# Substitutions in a minibinder against a halobacterial DUF433 protein

The target was a DUF433 domain-containing protein from Halobacteria.

Target sequence: MAQQSSRIVREVHDEPHIEGSRITVRHIYERVHGRGLRPETVAERHNLDIADVYHALAYYHDHPEEMQEVEAQREKAIESAREKTTISPPDE

Starting binder sequence: NRKKDRQFLIDFLKYSYAFSIDEMVMMLKRRFPGVSPKILEEFVLELLSNPDDKKAEQIIDNFLKRVQ

A model of the two together, with the target as the first chain:
């Protein structure tokens, strides 16, 4: 099947993610800048077009205020996971 | 135990947006210590590449058959 477009959307969850996947802008950013993987490696491992990876990286840099809000919402999601499920966040 | 592991992975999928991929692998290693990190990472990447809940649940079920 043809892949979805390389748009950044909020369809499957509230965090901005690549259309046609669950892969968030933060997932891509952390793999490239946190783990130090090259964008081409990320695209290959995630079965994404390289354009999708670059769109996610550009989105992160173009929307710094939104990404700060996303980080705050992440902390609430982690707390909710602790309260409602048996998953154990790694910082516990 | 299979039912508890399945529910864990359903919840894990629900909250996957909140964790980095490396964090997700670490969480799975803690839950499934006999599974190699390479297999756990492959599972995470397969889950995240599929937006359809029905396919994601099949990926979860296949993983559980493989590791149990």
């Amino acid at each position: 099947m043809a892949q979805q477009s390389s748009r950044i959307v909020r369809e499957v969850h509230d965090e901005p993610h690549i259309e046609g996947s669950r892969i968030t802008v933060r997932h891509i950013y952390e793999r490239v800048h946190g783990r130090g993987l090259r964008p081409e490696t990320v695209a290959e491992r995630h079965n994404l077009d390289i354009a999708d990876v670059y769109h996610a990286l550009a989105y992160y840099h173009d929307h710094p205020e939104e990404m700060q809000e996303v980080e705050a919402q992440r902390e609430k999601a982690i707390e909710s996971a602790r309260e409602k499920t048996t998953i154990s966040p790694p910082d516990e | 135990n299979r039912k508890k592991d399945r529910q864990f992975l359903i919840d894990f999928l629900k909250y996957s947006y909140a964790f980095s991929i490396d964090e997700m692998v670490m969480m799975l290693k803690r839950r499934f210590p006999g599974v190699s990190p390479k297999i756990l990472e492959e599972f995470v990447l397969e889950l995240l590449s599929n937006p359809d809940d029905k396919k994601a649940e099949q990926i979860i079920d296949n993983f559980l058959k493989r590791v149990q």

Every structure and binding effect described here was predicted by computation, not measured.

## A18D, F19Q and D53E

The binder variant carrying A18D, F19Q and D53E ranked far lower than the starting sequence, which remained the parent. In the parent, binder A18 and F19 made backbone hydrogen bonds to target R26, H27 and R74, and the F19 ring lay against target I78 and P89. Binder D53 formed a salt bridge with target R22. The variant could not be placed reliably, so its contacts were unknown, but polar groups may have fitted poorly into the closely packed site around binder positions 18 and 19.

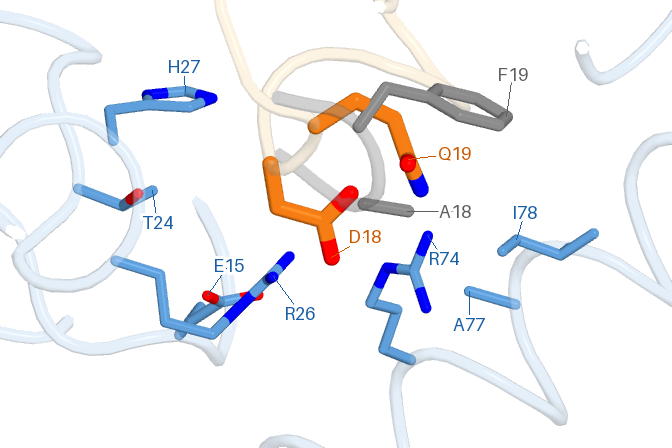
A18D and F19Q are overlaid on the parent's pose, with old side chains gray, new ones orange and target residues, including R26, H27, R74 and I78, blue. In every panel, a dashed line is a polar contact in that particular model; the text goes by what most predictions agree on, which may be fewer bonds.

## Y17I

With Y17I in helix 1, the binder was predicted to bind worse. Tyrosine had touched target H13, E15 and A77. Isoleucine kept the contact with target H13 and the backbone bond to target R26, but otherwise met target R22 and T24. Binder Y15 also lost its hydrogen bond to target S80, suggesting that the branched side chain changed how the helix sat.

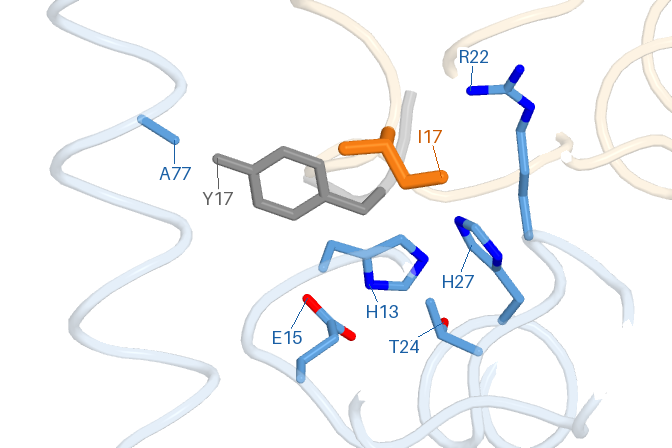
Y17I is shown among target H13, E15, R22, T24 and A77.

## N50Q

N50Q outperformed the starting design in silico and became the parent sequence. In the loop after helix 3, both asparagine and the longer glutamine bonded to target R22 through the binder's backbone. The contacts did not explain the gain.

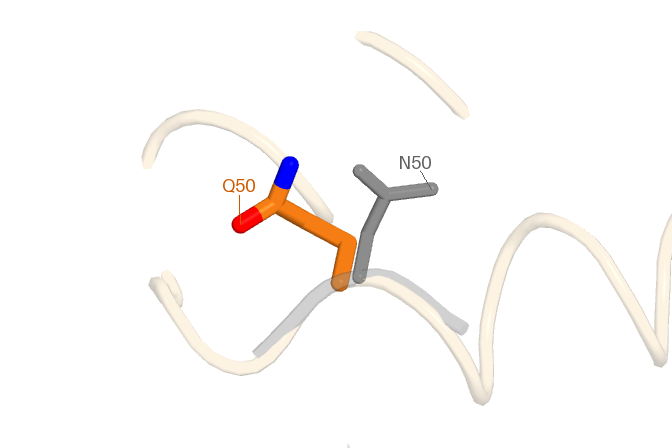
N50Q is shown with no target residue close enough to be drawn.

## S16E, E41A and L45N

Combining S16E, E41A and L45N weakened the modelled interaction. Binder position 16 exchanged a backbone hydrogen bond to target H27 for contact with target R22. In helix 3, A41 could not maintain the salt bridges to target R31 and R45, while binder N45 hydrogen-bonded to target R45 and H46 where leucine had packed. The new bonds apparently did not offset the losses, although no single substitution could be blamed.

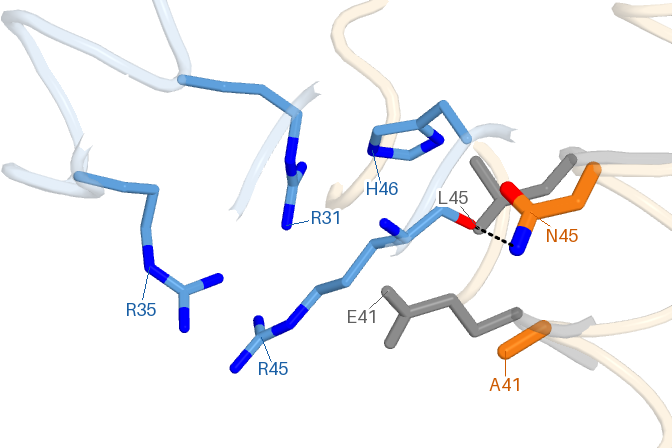
L45N and E41A appear beside target R31, R35, R45 and H46.

## D11N and P51A

The pair D11N and P51A ranked lower than the parent sequence. Binder N11 stayed against target T85 and added a hydrogen bond to the backbone of target K84. Binder A51 preserved proline's loop contacts with target G20, S21 and R22. The cost may have arisen at binder Y15, which lost its bond to target S80 and its packing against target A77 and I87.

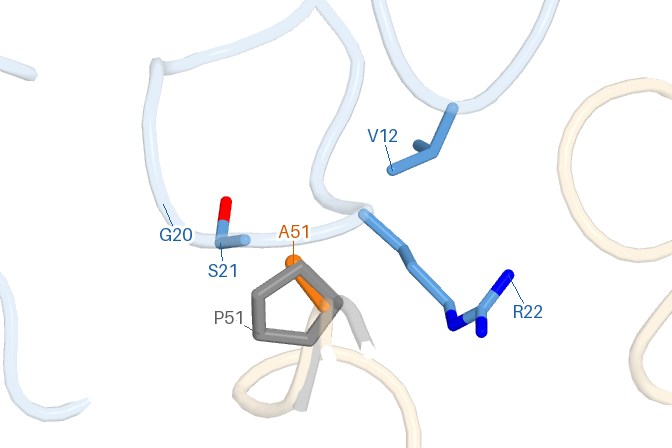
P51A is shown with target V12, G20, S21 and R22.

## Y15W, E41I and L47P

Together, Y15W, E41I and L47P underperformed by a wide margin in silico, and no dependable complex emerged. Binder Y15 had nestled among target A77, S80, A81, T85 and I87, and binder E41 had paired with target R31 and R45. Tryptophan added bulk, and isoleucine removed a charge. Binder L47 had only grazed target R22, but proline lacks the backbone NH that a helix uses and may have distorted helix 3.

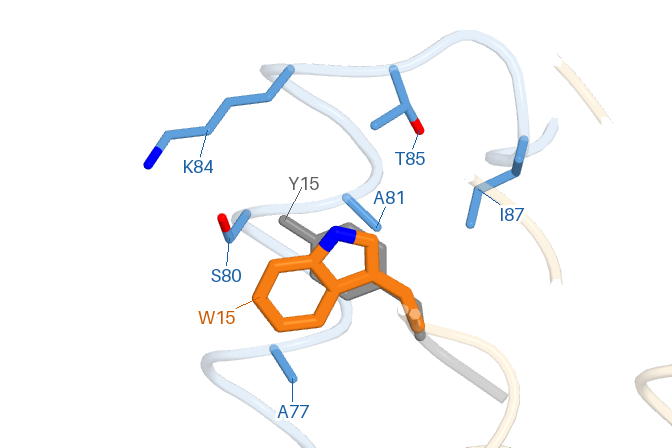
Y15W is overlaid on the parent's pose near target A77, S80, A81, T85 and I87.

## D11N, L13Q and R30I

The variant with D11N, L13Q and R30I was predicted to bind worse. Binder N11 again reached target K84, and Q13 replaced leucine's packing against target R22 with a backbone hydrogen bond. Binder I30 gave up arginine's marginal contact with target P89. The binder shifted on the target, and its Y15 once more lost the bond to target S80, a plausible contributor to the decline.

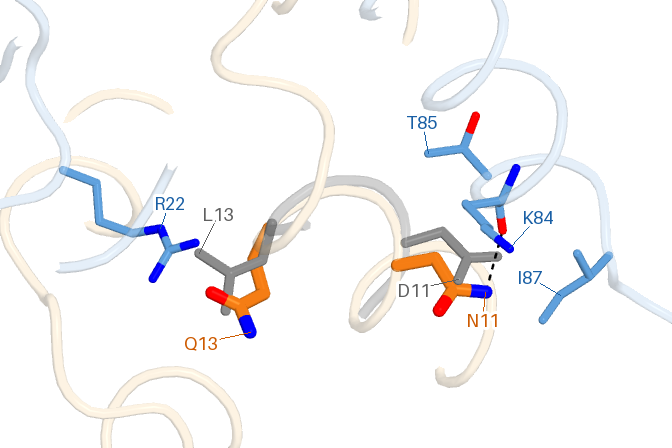
D11N and L13Q appear with target R22, K84, T85 and I87.

## Y15H, A18L and E23W

The modelled interaction grew weaker with Y15H, A18L and E23W. Of tyrosine's contacts, binder H15 retained only target I87. In helix 2, W23 forfeited the salt bridge to target R74 and found no lasting partner. Binder L18 added packing against target R74 and A77, but this extra nonpolar contact seemed insufficient to compensate.

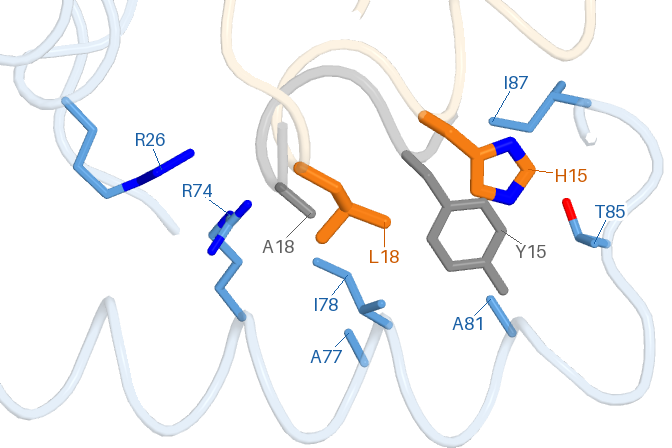
Y15H and A18L are shown near target R74, A77, A81, T85 and I87.

## P51S

P51S ranked about level with the parent sequence and was not retained. Serine still lay against target G20 and S21, and it gained a hydrogen bond to the backbone of G20 while losing the backbone bond to target R22. The exchange may have roughly balanced out.

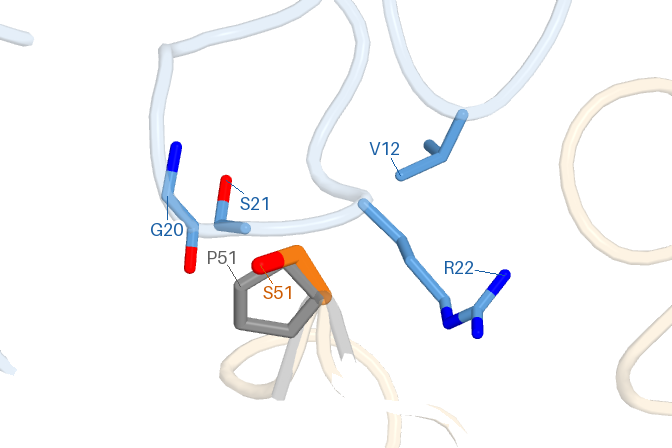
P51S appears beside target V12, G20, S21 and R22.

## R30A, L48G and Q50D

With R30A, L48G and Q50D, predicted binding was far worse, and the binder had no well-defined placement. Binder R30 had only brushed target P89, whereas binder L48 and Q50 had both made backbone hydrogen bonds to target R22, with L48 also touching target H27. Flexible glycine may have loosened the end of helix 3 that presented those bonds, although its effect was not isolated.

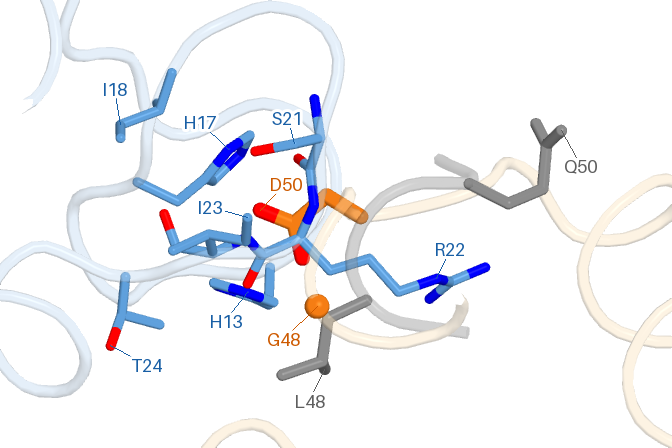
Q50D and L48G are overlaid on the parent's pose near target S21, R22, I23 and T24.

## Y15V, S20R and A56T

The combination of Y15V, S20R and A56T ranked far lower. Binder V15 reached only target A81, leaving most of the tyrosine's contacts unmade. Binder R20 still touched target E30 but brought a positive charge close to target R74. Position 56 in helix 4 barely met target R22 before or after, so lost packing and charge repulsion were the likelier causes.

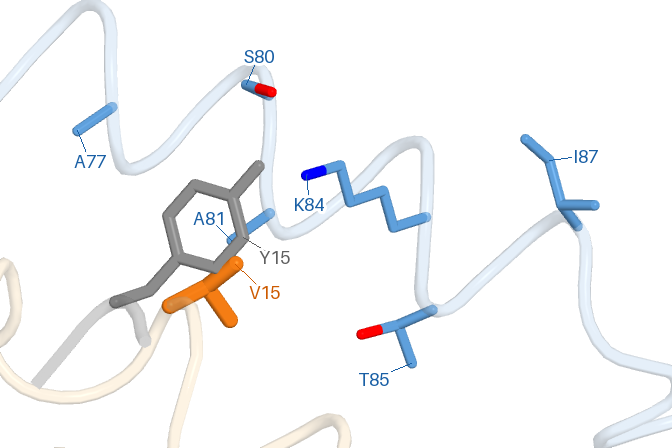
Y15V is shown among target A77, S80, A81, T85 and I87.

## Y17H and S20N

Y17H and S20N together strengthened the modelled interaction, and this variant became the parent sequence. Binder H17 stayed against target H13 and hydrogen-bonded to target E15, which tyrosine had merely touched. In the following loop, N20 kept the contact with target E30 and added a hydrogen bond to target R26, as did the backbone of binder F19. Both side chains appeared to suit this charged surface, but the variant could not apportion the credit.

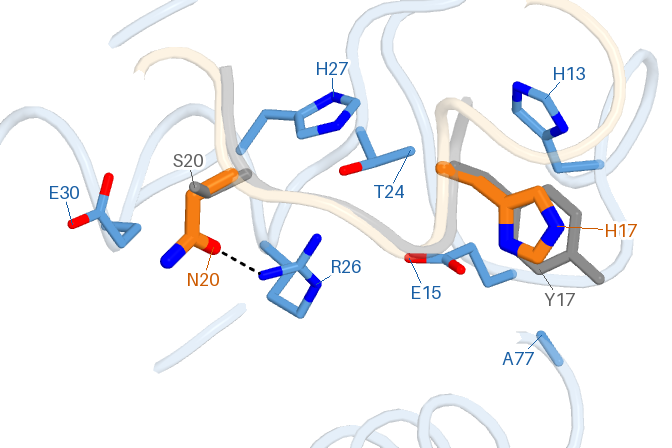
Y17H and S20N appear with target H13, E15, R26 and E30.

## M27I, L45V and Q50N

The variant bearing M27I, L45V and Q50N ranked higher and was carried forward as the parent sequence. Binder I27 kept methionine's hydrophobic contacts with target I87, P89 and P90, though not the contact with S88. The smaller V45 largely withdrew from target R45 and H46, and binder position 50 returned to asparagine with its backbone bond intact. Binder L48 gained contact with target I23, while binder E41 lost its salt bridge to target R31. These mixed changes gave no clear reason for the improvement.

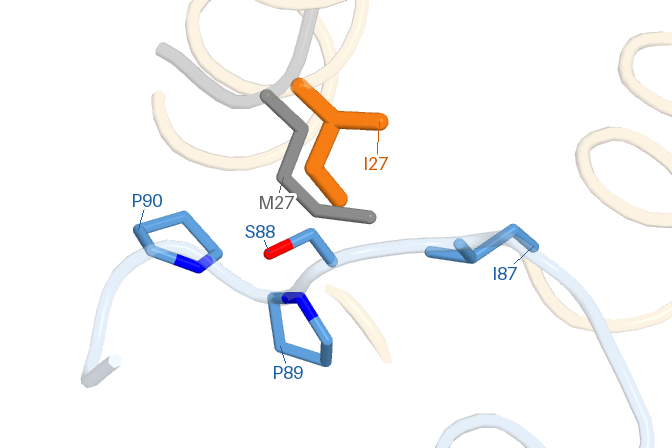
M27I is shown against target I87, S88, P89 and P90.

## D52Q

D52Q left predicted binding essentially unchanged, and the parent sequence was kept. Either side chain at this loop position only skimmed target R22, which suggested that the negative charge contributed little.

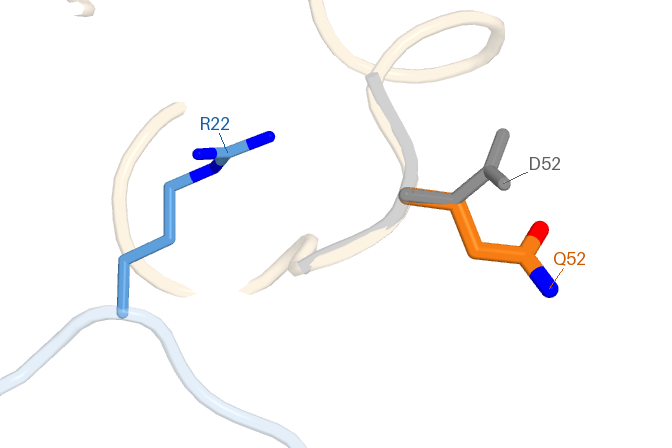
D52Q appears near target R22.

## H17N and D53S

Introducing H17N and D53S produced a variant that underperformed in silico. Binder N17 still hydrogen-bonded to target E15, but the backbone bonds from binder positions 17, 18 and 19 to target R26 disappeared. In helix 4, neutral S53 could not replace the salt bridge to target R22. Either loss might have accounted for the result.

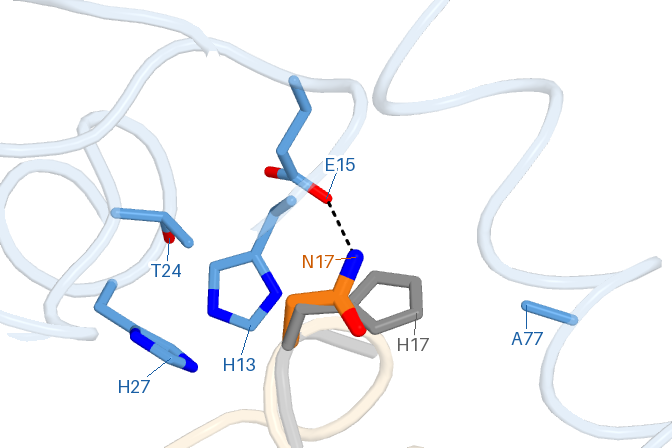
H17N is shown with target H13, E15, T24, H27 and A77.

## N20P

N20P was predicted to bind worse than the parent sequence. Proline remained against target E30 but could not reproduce asparagine's hydrogen bond to target R26. The backbones of binder A18 and F19 also lost their bonds to that arginine, perhaps because the ring constrained the loop. Restored salt bridges from binder E41 to target R31 and R45 did not rescue the variant.

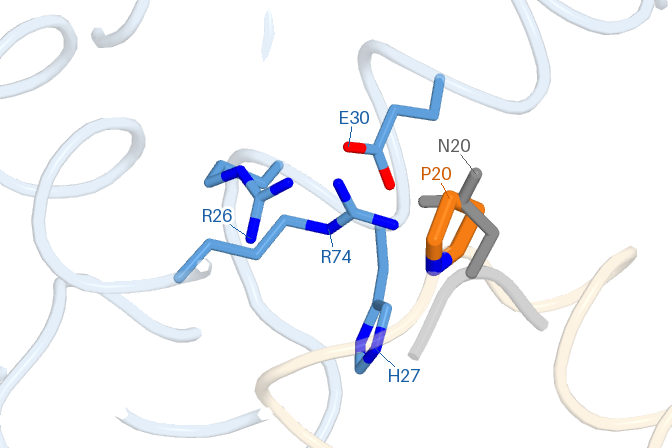
N20P appears among target R26, H27, E30 and R74.

## N20S

The reversion N20S ranked lower. Serine touched target E30 but made no hydrogen bond to target R26, presumably because it was too short. This single substitution separated the earlier Y17H and S20N pair: in this parent sequence, asparagine made its own contribution to predicted binding.

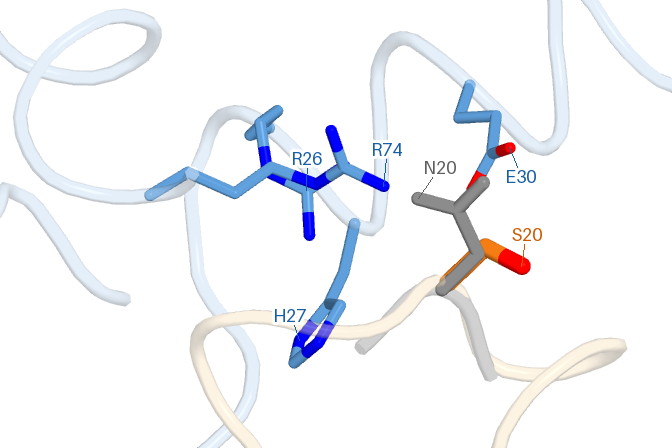
N20S is shown beside target R26, H27, E30 and R74.

## D11N, H17Y and N50T

With D11N, H17Y and N50T, the modelled interaction became weaker. Binder N11 and T50 preserved the contacts with target T85 and R22, respectively. Tyrosine at binder position 17 recovered its packing against target A77 but lost the hydrogen bonds to target E15 and R26. This was consistent with a preference for histidine, though the accompanying substitutions left it unproven.

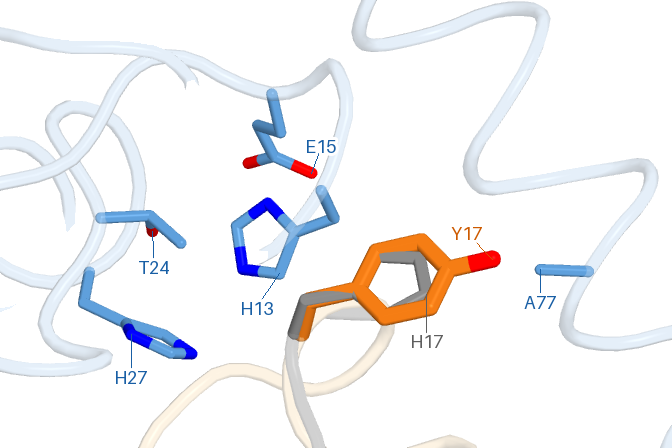
H17Y appears with target H13, E15, T24, H27 and A77.

## I21Q

I21Q underperformed severely in silico. At the start of helix 2, isoleucine had fitted between target H27, R31 and H46, whereas glutamine touched only R31. Histidine rings and the stem of arginine offer packing surfaces despite their polar groups, so this site probably favored a compact hydrophobic side chain over a flexible amide.

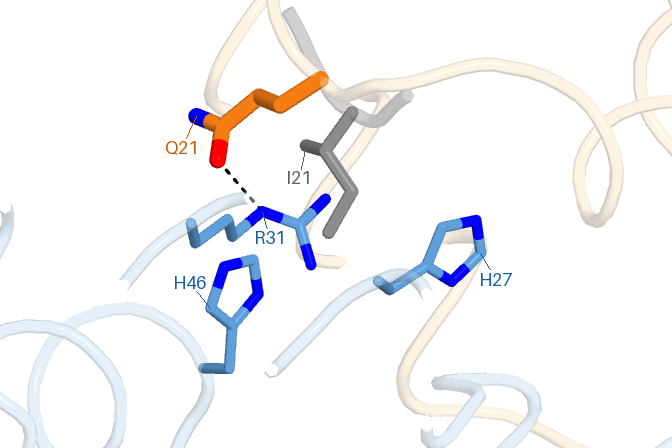
I21Q is shown among target H27, R31 and H46.

## The final design and what the predictions favored

The best design was the variant made with M27I, L45V and Q50N. It ranked far higher than the starting sequence and had a confidently predicted interface. Because position 50 had reverted, its net substitutions were Y17H, S20N, M27I and L45V.

Final binder sequence: NRKKDRQFLIDFLKYSHAFNIDEMVMILKRRFPGVSPKILEEFVVELLSNPDDKKAEQIIDNFLKRVQ

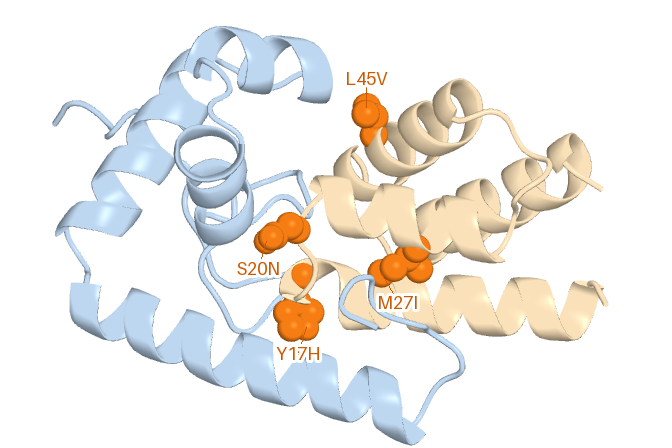
The final complex is shown with the target pale blue, the binder pale orange and the side chains that differ from the start as orange spheres.

The predictions favored an interface centered on binder positions 15 to 21. The clearest evidence, from single substitutions, supported hydrophobic I21 against target H27, R31 and H46, and N20 with an amide able to reach target R26. Combined substitutions suggested keeping binder Y15 for its broad packing and its bond to target S80, and H17 for its bond to target E15. They also pointed to small A18 and aromatic F19, whose backbones engaged target R26, H27 and R74.

Around this center, the favored model placed nonpolar binder F8, M26 and I27 along target residues 86 to 90. Acidic binder residues met target arginines: D22 with R31 and R35, E23 with R74, and D53 with R22. The backbones of binder L48, N50 and P51 also held target R22. Most of these contacts were not tested individually.

Serine at binder position 51 and glutamine at 52 were tolerated. The predictions argued against glutamine at 21, proline or serine at 20, and isoleucine at 17. With less certainty, they also discouraged replacing Y15, putting proline or glycine into helix 3, and bringing a positive charge near target R74.